The target is coenzyme PQQ synthesis protein D from Nitrospirota.

Target sequence: MAADDFIVTLSNQEACMSHAVQVSKEDLMSLSLLVPKQRQDVHSTMLDWESVVLNLSTGRYYTLNPVGALIWNQCQGDRSLAEILESVCREFDVPADQAHRDLMELMRHLEEEGLLHIERR

Starting antibody Fv, numbered sequentially along each chain: VH: QVQLVQSGAEVKKPGASVKVSCKASGYSLRLINSSWVRQAPGQGLEWMGWIVSIVDYISYNQKLQGRVTMTTDTSTSTAYMELRSLRSDDTAVYYCARGLEEYPDRFEYWGQGTLVTVSS VL: DIVMTQSPDSLAVSLGERATINCKSSQSLFNSNVNKNLLTWYQQKPGQPPKLLIYWASTRASGVPDRFSGSGSGTDFTLTISSLQAEDVAVYYCQSFHDGLFTFGQGTKLEIK

Modelled complex:
């Protein structure tokens, strides 16, 4: 398979951060220590609000939906997963606990596919 | 079934350019990977480069950098390879080739080849 | 920047006998993301485009007879034809994929002795 869809399906039914913190303080502290960075043997381009990502070491390529693209484009080694989670909640109307789970699942998949590396600070 | 059909043979003089086309047909070709491979008479295969149009990625064999341009036309499912400043040692059969969509690390499909002869 | 070296450059083998072709890469072809060696073998008969035989070092492509097998890992690879048939007369190429680049070996010509 030359391309897989990493589709982050987020519920749009509730506001992400209106009046309740749905992510524990322990989880937020852990996320603040994790800094994702795209690997250098990966090429990507923006197509509308989506991203297409090519792994040059495998030849596989992937399509990220708008939420995945927003996350991917911030994986530059200059911000933590906590900061990225905040941007997802700011840009999309999703519950914080849903956004956290989907972010971690996406990070796991992207690292497993060799597209990024997560460094602990 | 995927078929790759190339444009016909060409005879060129040194210093000219040639543009070879490769039209893909068959089932849906959502993702375009097109490599170009050439073979001089009696010689081995030489990879020239590839284009992955959906991600705007092009990589050329460094030996040919500056003389080769690869493009695609998605509306006609056609890939193009242009080689400029032709020399007699560019005489070869030029193939387009591509892999399976899931695993493009090998060439499952090959065009029939286009002979380009460069002579004075 | 990978160099692919095949040996021998040519060989002659009697019908029904085993033919062995070697391919060496200047760098490891193992890819941990797919857990495979990204090494491919092709057969090319005169006047024809190459035909895919083996991928991932040891996996036969669809329709390829069982007498063709591939082995090896890392930098050293082997194509074996266990019982040569007349239709196997061809030039055989190995090919690597590494960092978005494809590299062919120089080819090995196989003839009937």
């Amino acid at each position: 398979m030359a391309a897989d869809d990493f589709i982050v399906t987020l519920s749009n039914q509730e506001a992400c951060m209106s009046h309740a913190v749905q992510v524990s303080k322990e989880d937020l502290m852990s996320l603040s220590l994790l800094v994702p960075k795209q690997r250098q043997d990966v090429h990507s381009t923006m197509l509308d609000w989506e991203s297409v990502v090519l792994n040059l070491s495998t030849g596989r390529y992937y399509t990220l939906n708008p939420v995945g693209a927003l996350i991917w484009n911030q994986c530059q080694g200059d911000r933590s997963l906590a900061e990225i989670l905040e941007s997802v909640c700011r840009e999309f109307d999703v519950p914080a606990d849903q956004a956290h789970r989907d972010l971690m699942e996406l990070m796991r998949h992207l690292e497993e596919e060799g597209l990024l590396h997560i460094e602990r600070r | 079934q995927v078929q790759l059909v190339q444009s016909g043979a060409e005879v060129k003089k040194p210093g000219a350019s040639v543009k070879v086309s490769c039209k893909a047909s068959g089932y849906s070709l959502r993702l375009i990977n097109s490599s170009w491979v050439r073979q001089a008479p009696g010689q081995g295969l030489e990879w020239m480069g590839w284009i992955v149009s959906i991600v705007d990625y092009i990589s050329y064999n460094q030996k040919l950098q500056g003389r080769v341009t690869m493009t695609t036309d998605t509306s006609t499912s056609t890939a193009y390879m242009e080689l400029r400043s032709l020399r007699s040692d560019d005489t070869a059969v030029y193939y387009c080739a591509r892999g399976l969509e899931e695993y493009p690390d090998r060439f499952e499909y090959w065009g029939q080849g286009t002979l380009v002869t460069v002579s004075s | 920047d990978i160099v692919m070296t095949q040996s021998p450059d040519s060989l002659a083998v009697s019908l029904g006998e085993r033919a062995t072709i070697n391919c060496k890469s200047s760098q490891s072809l193992f890819n941990s993301n797919v857990n495979k060696n990204l090494l491919t073998w092709y057969q090319q008969k005169p006047g024809q485009p190459p035909k895919l035989l083996i991928y991932w070092a040891s996996t036969r492509a669809s329709g390829v007879p069982d007498r063709f097998s591939g082995s090896g890992s890392g930098t050293d690879f082997t194509l074996t034809i266990s019982s040569l048939q007349a239709e196997d007369v061809a030039v055989y190429y190995c090919q690597s994929f590494h960092d978005g680049l494809f590299t062919f070996g120089q080819g090995t010509k196989l003839e009937i002795k």

All structures and outcomes here are computed rather than measured, so treat them as plausible but untested predictions.

## Round 1: Proline in CDR-H3

Problem: H:Glu101 rests against target Ala2 (H: and L: mark the antibody's heavy and light chains; target residues have no prefix). What does H:E101P do?

Solution: Computed binding holds steady, and the starting design remains the running best. The proline lies against Tyr61 instead, perhaps trading one contact for another of similar worth.

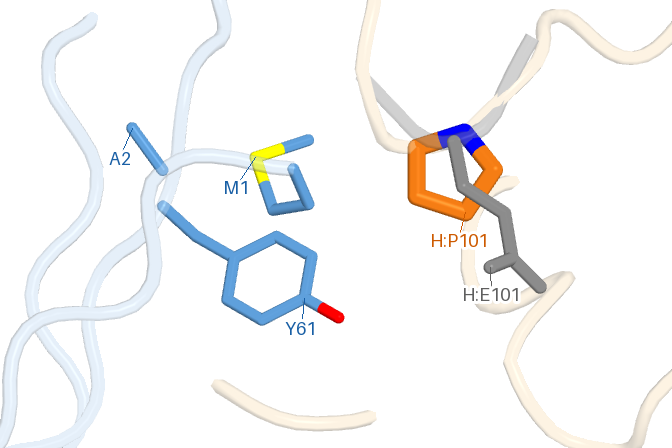
H:E101P near Met1, Ala2 and Tyr61, with the old side chain gray, the new one orange and target residues blue. Dashes in these pictures mark polar contacts in a single prediction; the text follows the consensus of the predictions, so the two can differ.

## Round 2: Two asparagines

Problem: H:Val55 in CDR-H2 touches His43, Ser44, Val52 and Leu54, with a backbone hydrogen bond to His43. L:Phe97 in CDR-L3 covers Leu56, Thr58 and Gly59. How do H:V55N and L:F97N fare together?

Solution: The double mutant is a poorer predicted binder, with no reliable placement on the target. Polar amides may be poor substitutes for these hydrophobic side chains, though neither mutation can be blamed individually.

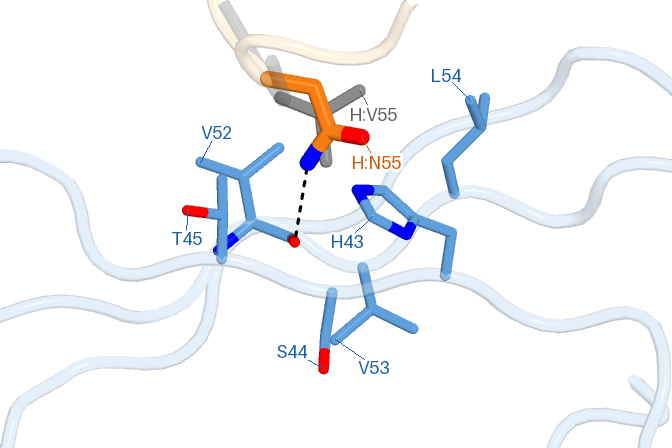
H:V55N with target His43, Ser44, Val52 and Leu54.

## Round 3: A hydroxyl and a charge

Problem: H:Tyr103 grazes Met1 and Arg60, while L:Asp99 sits near another negative residue, Asp41. What follows from H:Y103F plus L:D99G?

Solution: Predicted binding is essentially unchanged, so neither is kept. H:Phe103 finds no lasting contact, L:Gly99 skims Leu56 and Ser57, and L:Val34 picks up Arg60. Removing the apparent charge repulsion brings no net benefit in this pairing.

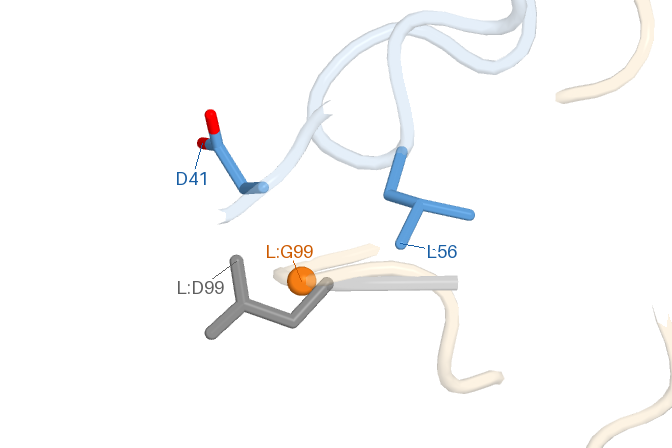
L:D99G with target Asp41 and Leu56.

## Round 4: Leucine and tyrosine

Problem: H:E101L replaces the glutamate beside Ala2, and L:F97Y adds a hydroxyl to the ring over Leu56, Thr58 and Gly59. How does the complex respond?

Solution: Computed binding goes down, and the model cannot settle on a bound arrangement. Burying a hydroxyl could be costly, but the leucine could equally be responsible.

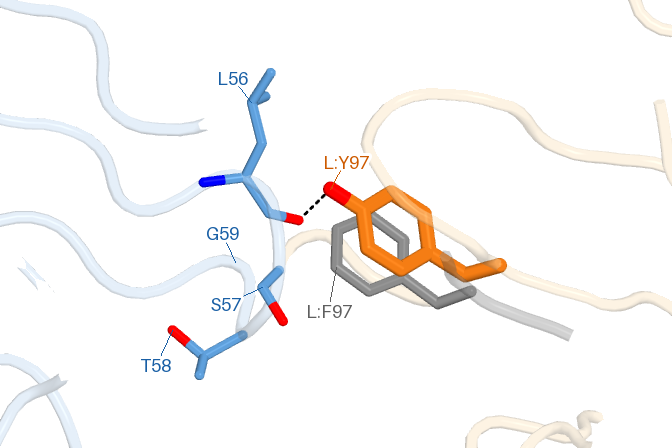
L:F97Y with target Leu56 through Gly59.

## Round 5: Leucine at H:102

Problem: H:Glu102 leans on Met1, and their backbones share a hydrogen bond. What happens with H:E102L?

Solution: The mutation is predicted to destabilize the complex. No trustworthy structure emerges to show why, though this CDR-H3 position may prefer a polar side chain.

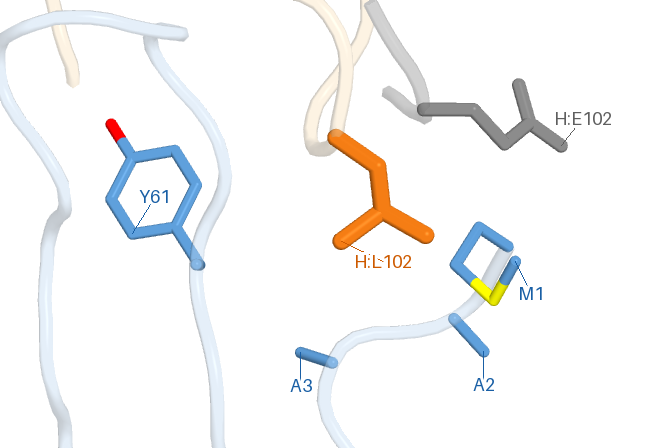
H:E102L with target Met1, Ala2, Ala3 and Tyr61.

## Round 6: Arginine in CDR-H2

Problem: H:Tyr57 lies across His43, Leu54 and Leu56. What is the effect of H:Y57R?

Solution: This is a poorer predicted binder, and its position on the target is uncertain. A patch with two leucines probably suits an aromatic ring better than a flexible, charged side chain.

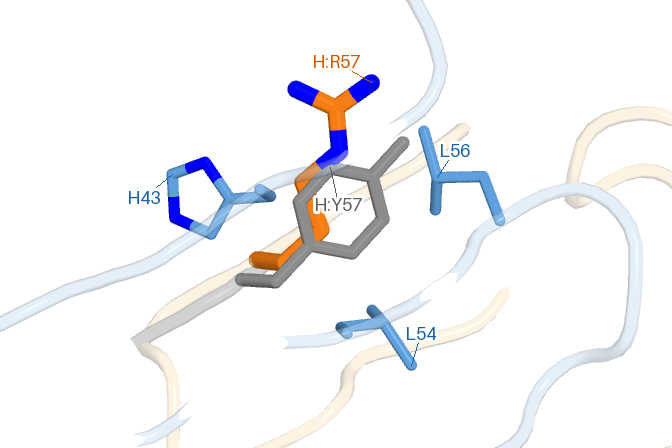
H:Y57R with target His43, Leu54 and Leu56.

## Round 7: Leucine at H:104

Problem: Still in the starting design, H:Pro104 of CDR-H3 sits against Gly59, part of a target strand. What does H:P104L change?

Solution: Computed binding goes up sharply, making this the running best. H:Leu104 forms a backbone-to-backbone hydrogen bond with Gly59, and H:Glu102 forms another with Tyr61. Proline lacks an amide hydrogen and restricts the backbone, so replacing it plausibly lets the loop pair with the strand.

Elsewhere, H:Arg30 gains a salt bridge to Glu50 and H:Ile54 reaches Leu47, while H:Val55 loses its hydrogen bond to His43 and H:Tyr57 leaves Leu54.

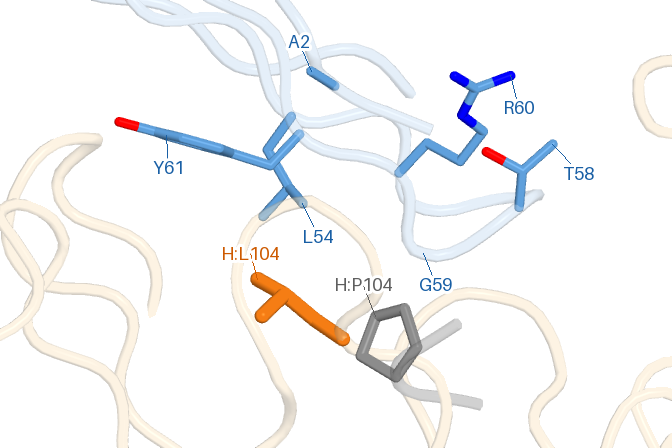
H:P104L with target Thr58, Gly59, Arg60 and Tyr61.

## Round 8: Proline in CDR-L3

Problem: In the new running best, L:Phe97 still covers Leu56, Thr58 and Gly59. Where does L:F97P lead?

Solution: The modelled interface deteriorates badly. Proline only brushes Ser57, L:Asn31 loses its hydrogen bond to that residue's backbone, and the Glu50 salt bridge disappears. New heavy-chain contacts do not compensate. Losing the ring's broad surface is a likely cause, and proline may also distort the loop.

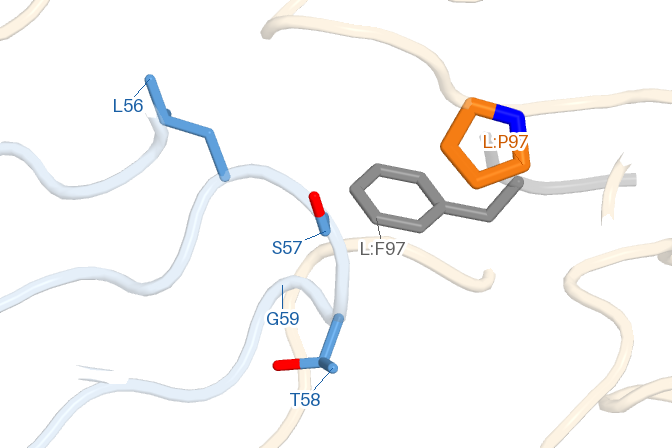
L:F97P with target Leu56, Ser57, Thr58 and Gly59.

## Round 9: Isoleucine in CDR-L1

Problem: L:Val34 contacts Thr58 and Arg60. Does the extra carbon of L:V34I matter?

Solution: Computed binding stays about level, and valine is retained. Isoleucine keeps Thr58 but not Arg60. The salt bridge from H:Arg30 to Glu50 also goes, suggesting that it contributes little.

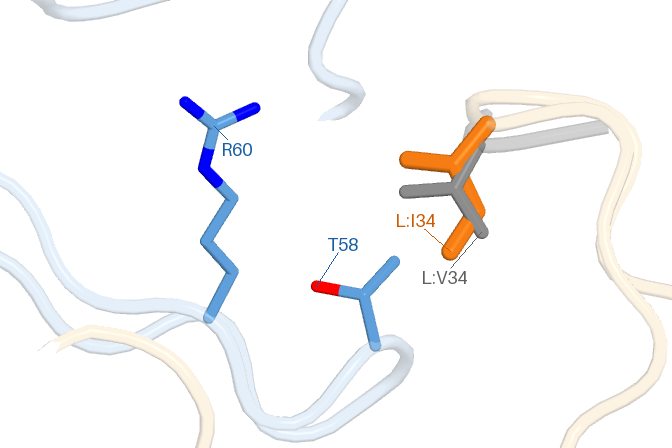
L:V34I with target Thr58 and Arg60.

## Round 10: Acid to amide

Problem: H:Glu102 now touches Ala3 and pairs with the backbone of Tyr61. What happens when H:E102Q removes its charge?

Solution: The prediction hardly moves, so the running best stands. Glutamine makes the same contacts, and the charge appears dispensable. Polarity may still matter, given round 5, although leucine was tested before these contacts formed.

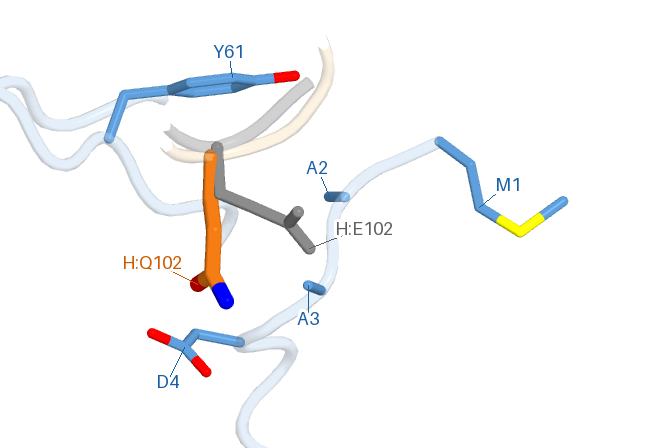
H:E102Q with target Met1 through Asp4 and Tyr61.

## Round 11: Alanine at H:55

Problem: H:Val55 nestles among His43, Ser44, Val52 and Leu54. How does trimming it with H:V55A play out?

Solution: The modelled interface improves, and this becomes the running best. Alanine keeps the Leu54 contact, and both it and H:Asp56 make backbone hydrogen bonds to His43. H:Ile32 and H:Ile54 take over from H:Leu31 on Tyr61, while the Leu47 contact and Glu50 salt bridge are lost. A smaller side chain may let the CDR-H2 backbone settle closer to the target strand.

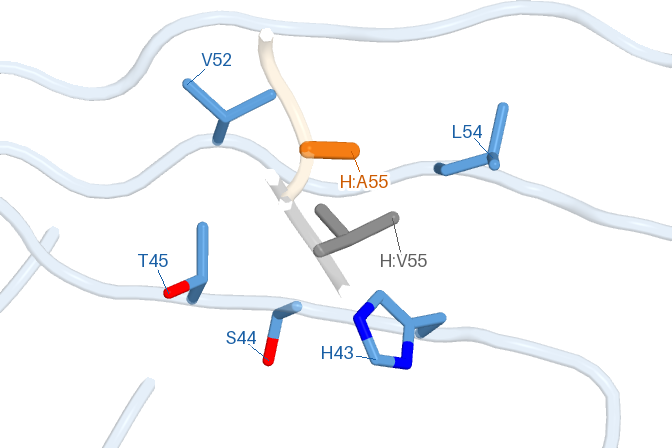
H:V55A with target His43, Ser44, Val52 and Leu54.

## Round 12: Tyrosine at H:105

Problem: H:Asp105 makes only glancing contact with Thr58 and Gly59. What comes of H:D105Y?

Solution: Computed binding goes down. Despite its size, tyrosine engages those residues no more closely. H:Glu101 gains contact with Tyr61, but H:Tyr103 loses a hydrogen bond to Arg60, so the ring may disturb CDR-H3 while adding little itself.

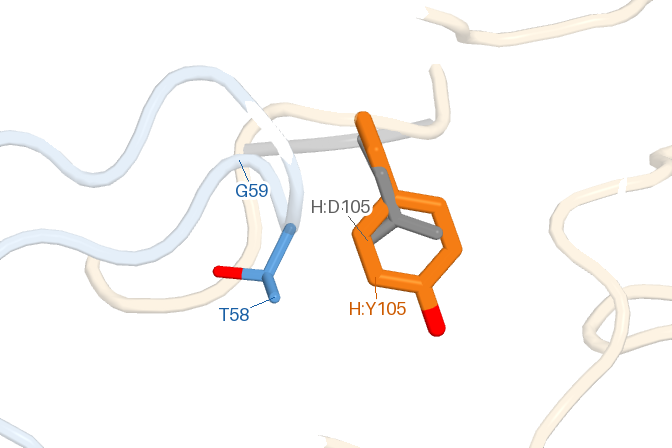
H:D105Y with target Thr58 and Gly59.

## Round 13: Isoleucine at H:55

Problem: H:Ala55 touches Leu54 and makes a backbone hydrogen bond to His43. How does H:A55I compare?

Solution: It is predicted to destabilize the complex, so alanine stays. Isoleucine reaches His43, Ser44, Thr45, Val52 and Leu54, yet forfeits the hydrogen bond. H:Val52 comes off Leu54, and the round 11 rearrangement around Tyr61 reverses. Bulk here seems to add local contact at the expense of the whole loop's fit.

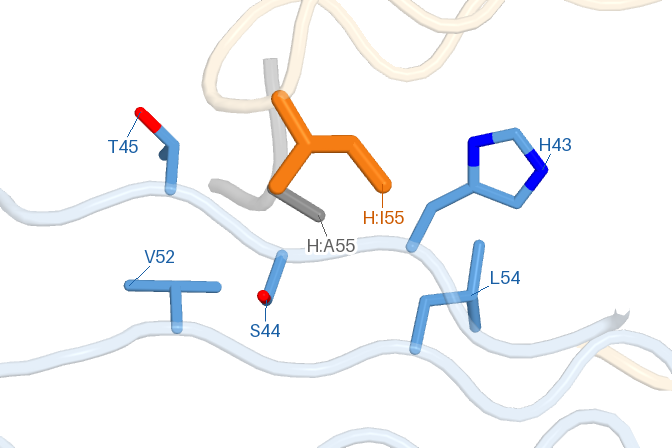
H:A55I with target His43, Ser44, Thr45, Val52 and Leu54.

## Round 14: Aspartate at H:54

Problem: H:Ile54 rests on the target's Val52 and Tyr61. What does introducing a charge with H:I54D do?

Solution: Predicted binding is about the same, and the mutation is not kept. Aspartate still touches Val52. H:Leu31 and H:Glu102 replace H:Ile32 and H:Ile54 on Tyr61, and H:Trp50 meets Leu54. These gains may offset the losses, which include a hydrogen bond to Arg60 and a contact with Glu113.

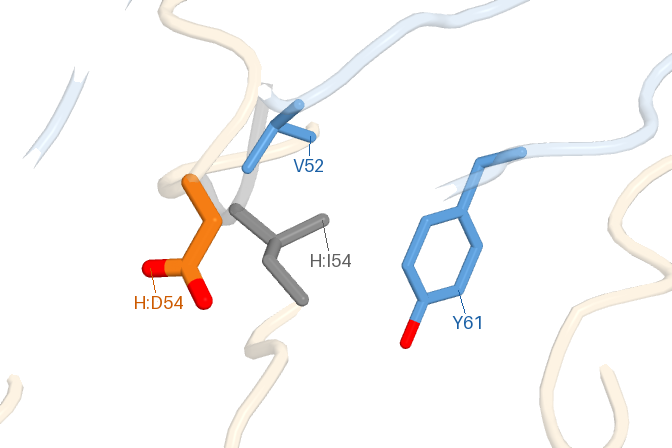
H:I54D with target Val52 and Tyr61.

## Round 15: Proline and leucine

Problem: H:Glu101 now only skims Met1 and Tyr61, while L:Val34 sits on Thr58. What do H:E101P and L:V34L do together?

Solution: The pair gives a better predicted binder and becomes the running best. H:Pro101 grazes Tyr61, and L:Leu34 stays on Thr58. H:Leu104 shifts its packing from Tyr61 to Gly59, and H:Tyr103 loses its hydrogen bond to Arg60. These contacts do not readily explain the gain. H:E101P was neutral in the starting design and L:V34L is untested alone, so neither can take the credit.

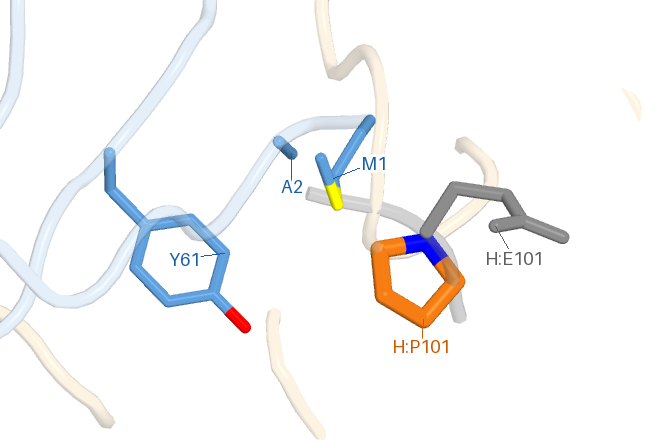
H:E101P with target Met1, Ala2 and Tyr61.

## What the target wants

The best design overall carries H:V55A, H:E101P, H:P104L and L:V34L. It is a far better predicted binder than the start, with a confidently modelled interface.

Final sequence: VH: QVQLVQSGAEVKKPGASVKVSCKASGYSLRLINSSWVRQAPGQGLEWMGWIVSIADYISYNQKLQGRVTMTTDTSTSTAYMELRSLRSDDTAVYYCARGLPEYLDRFEYWGQGTLVTVSS VL: DIVMTQSPDSLAVSLGERATINCKSSQSLFNSNLNKNLLTWYQQKPGQPPKLLIYWASTRASGVPDRFSGSGSGTDFTLTISSLQAEDVAVYYCQSFHDGLFTFGQGTKLEIK

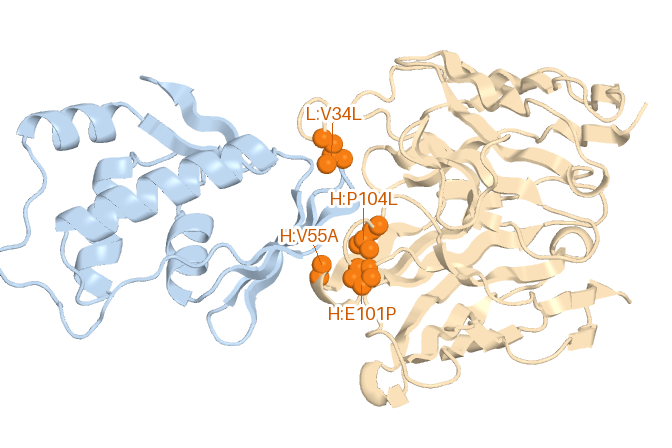
The final complex, with the target pale blue, the binder pale orange and side chains that differ from the start as orange spheres.

The predictions favor a binder that covers the target from Leu54 to Tyr61 and brings its own backbone within hydrogen-bonding reach. Leucine at H:104 bonds to Gly59, a small alanine at H:55 joins H:Asp56 in bonding to His43, and L:Gly100 pairs with Leu56.

Around these bonds, the models favor aromatic and aliphatic surfaces: L:Phe97 over Leu56 through Gly59, H:Tyr57 on His43, Leu54 and Leu56, and L:Leu34 on Thr58, introduced together with H:Pro101. There is some latitude at H:54, which tolerates aspartate, and at H:102, which accepts glutamate or glutamine.

The predictions argue against proline at H:104 or L:97, bulky side chains at H:55, arginine at H:57, leucine at H:102 and tyrosine at H:105. Beside these target strands, room for backbone hydrogen bonds appears to be worth more than extra side-chain contact.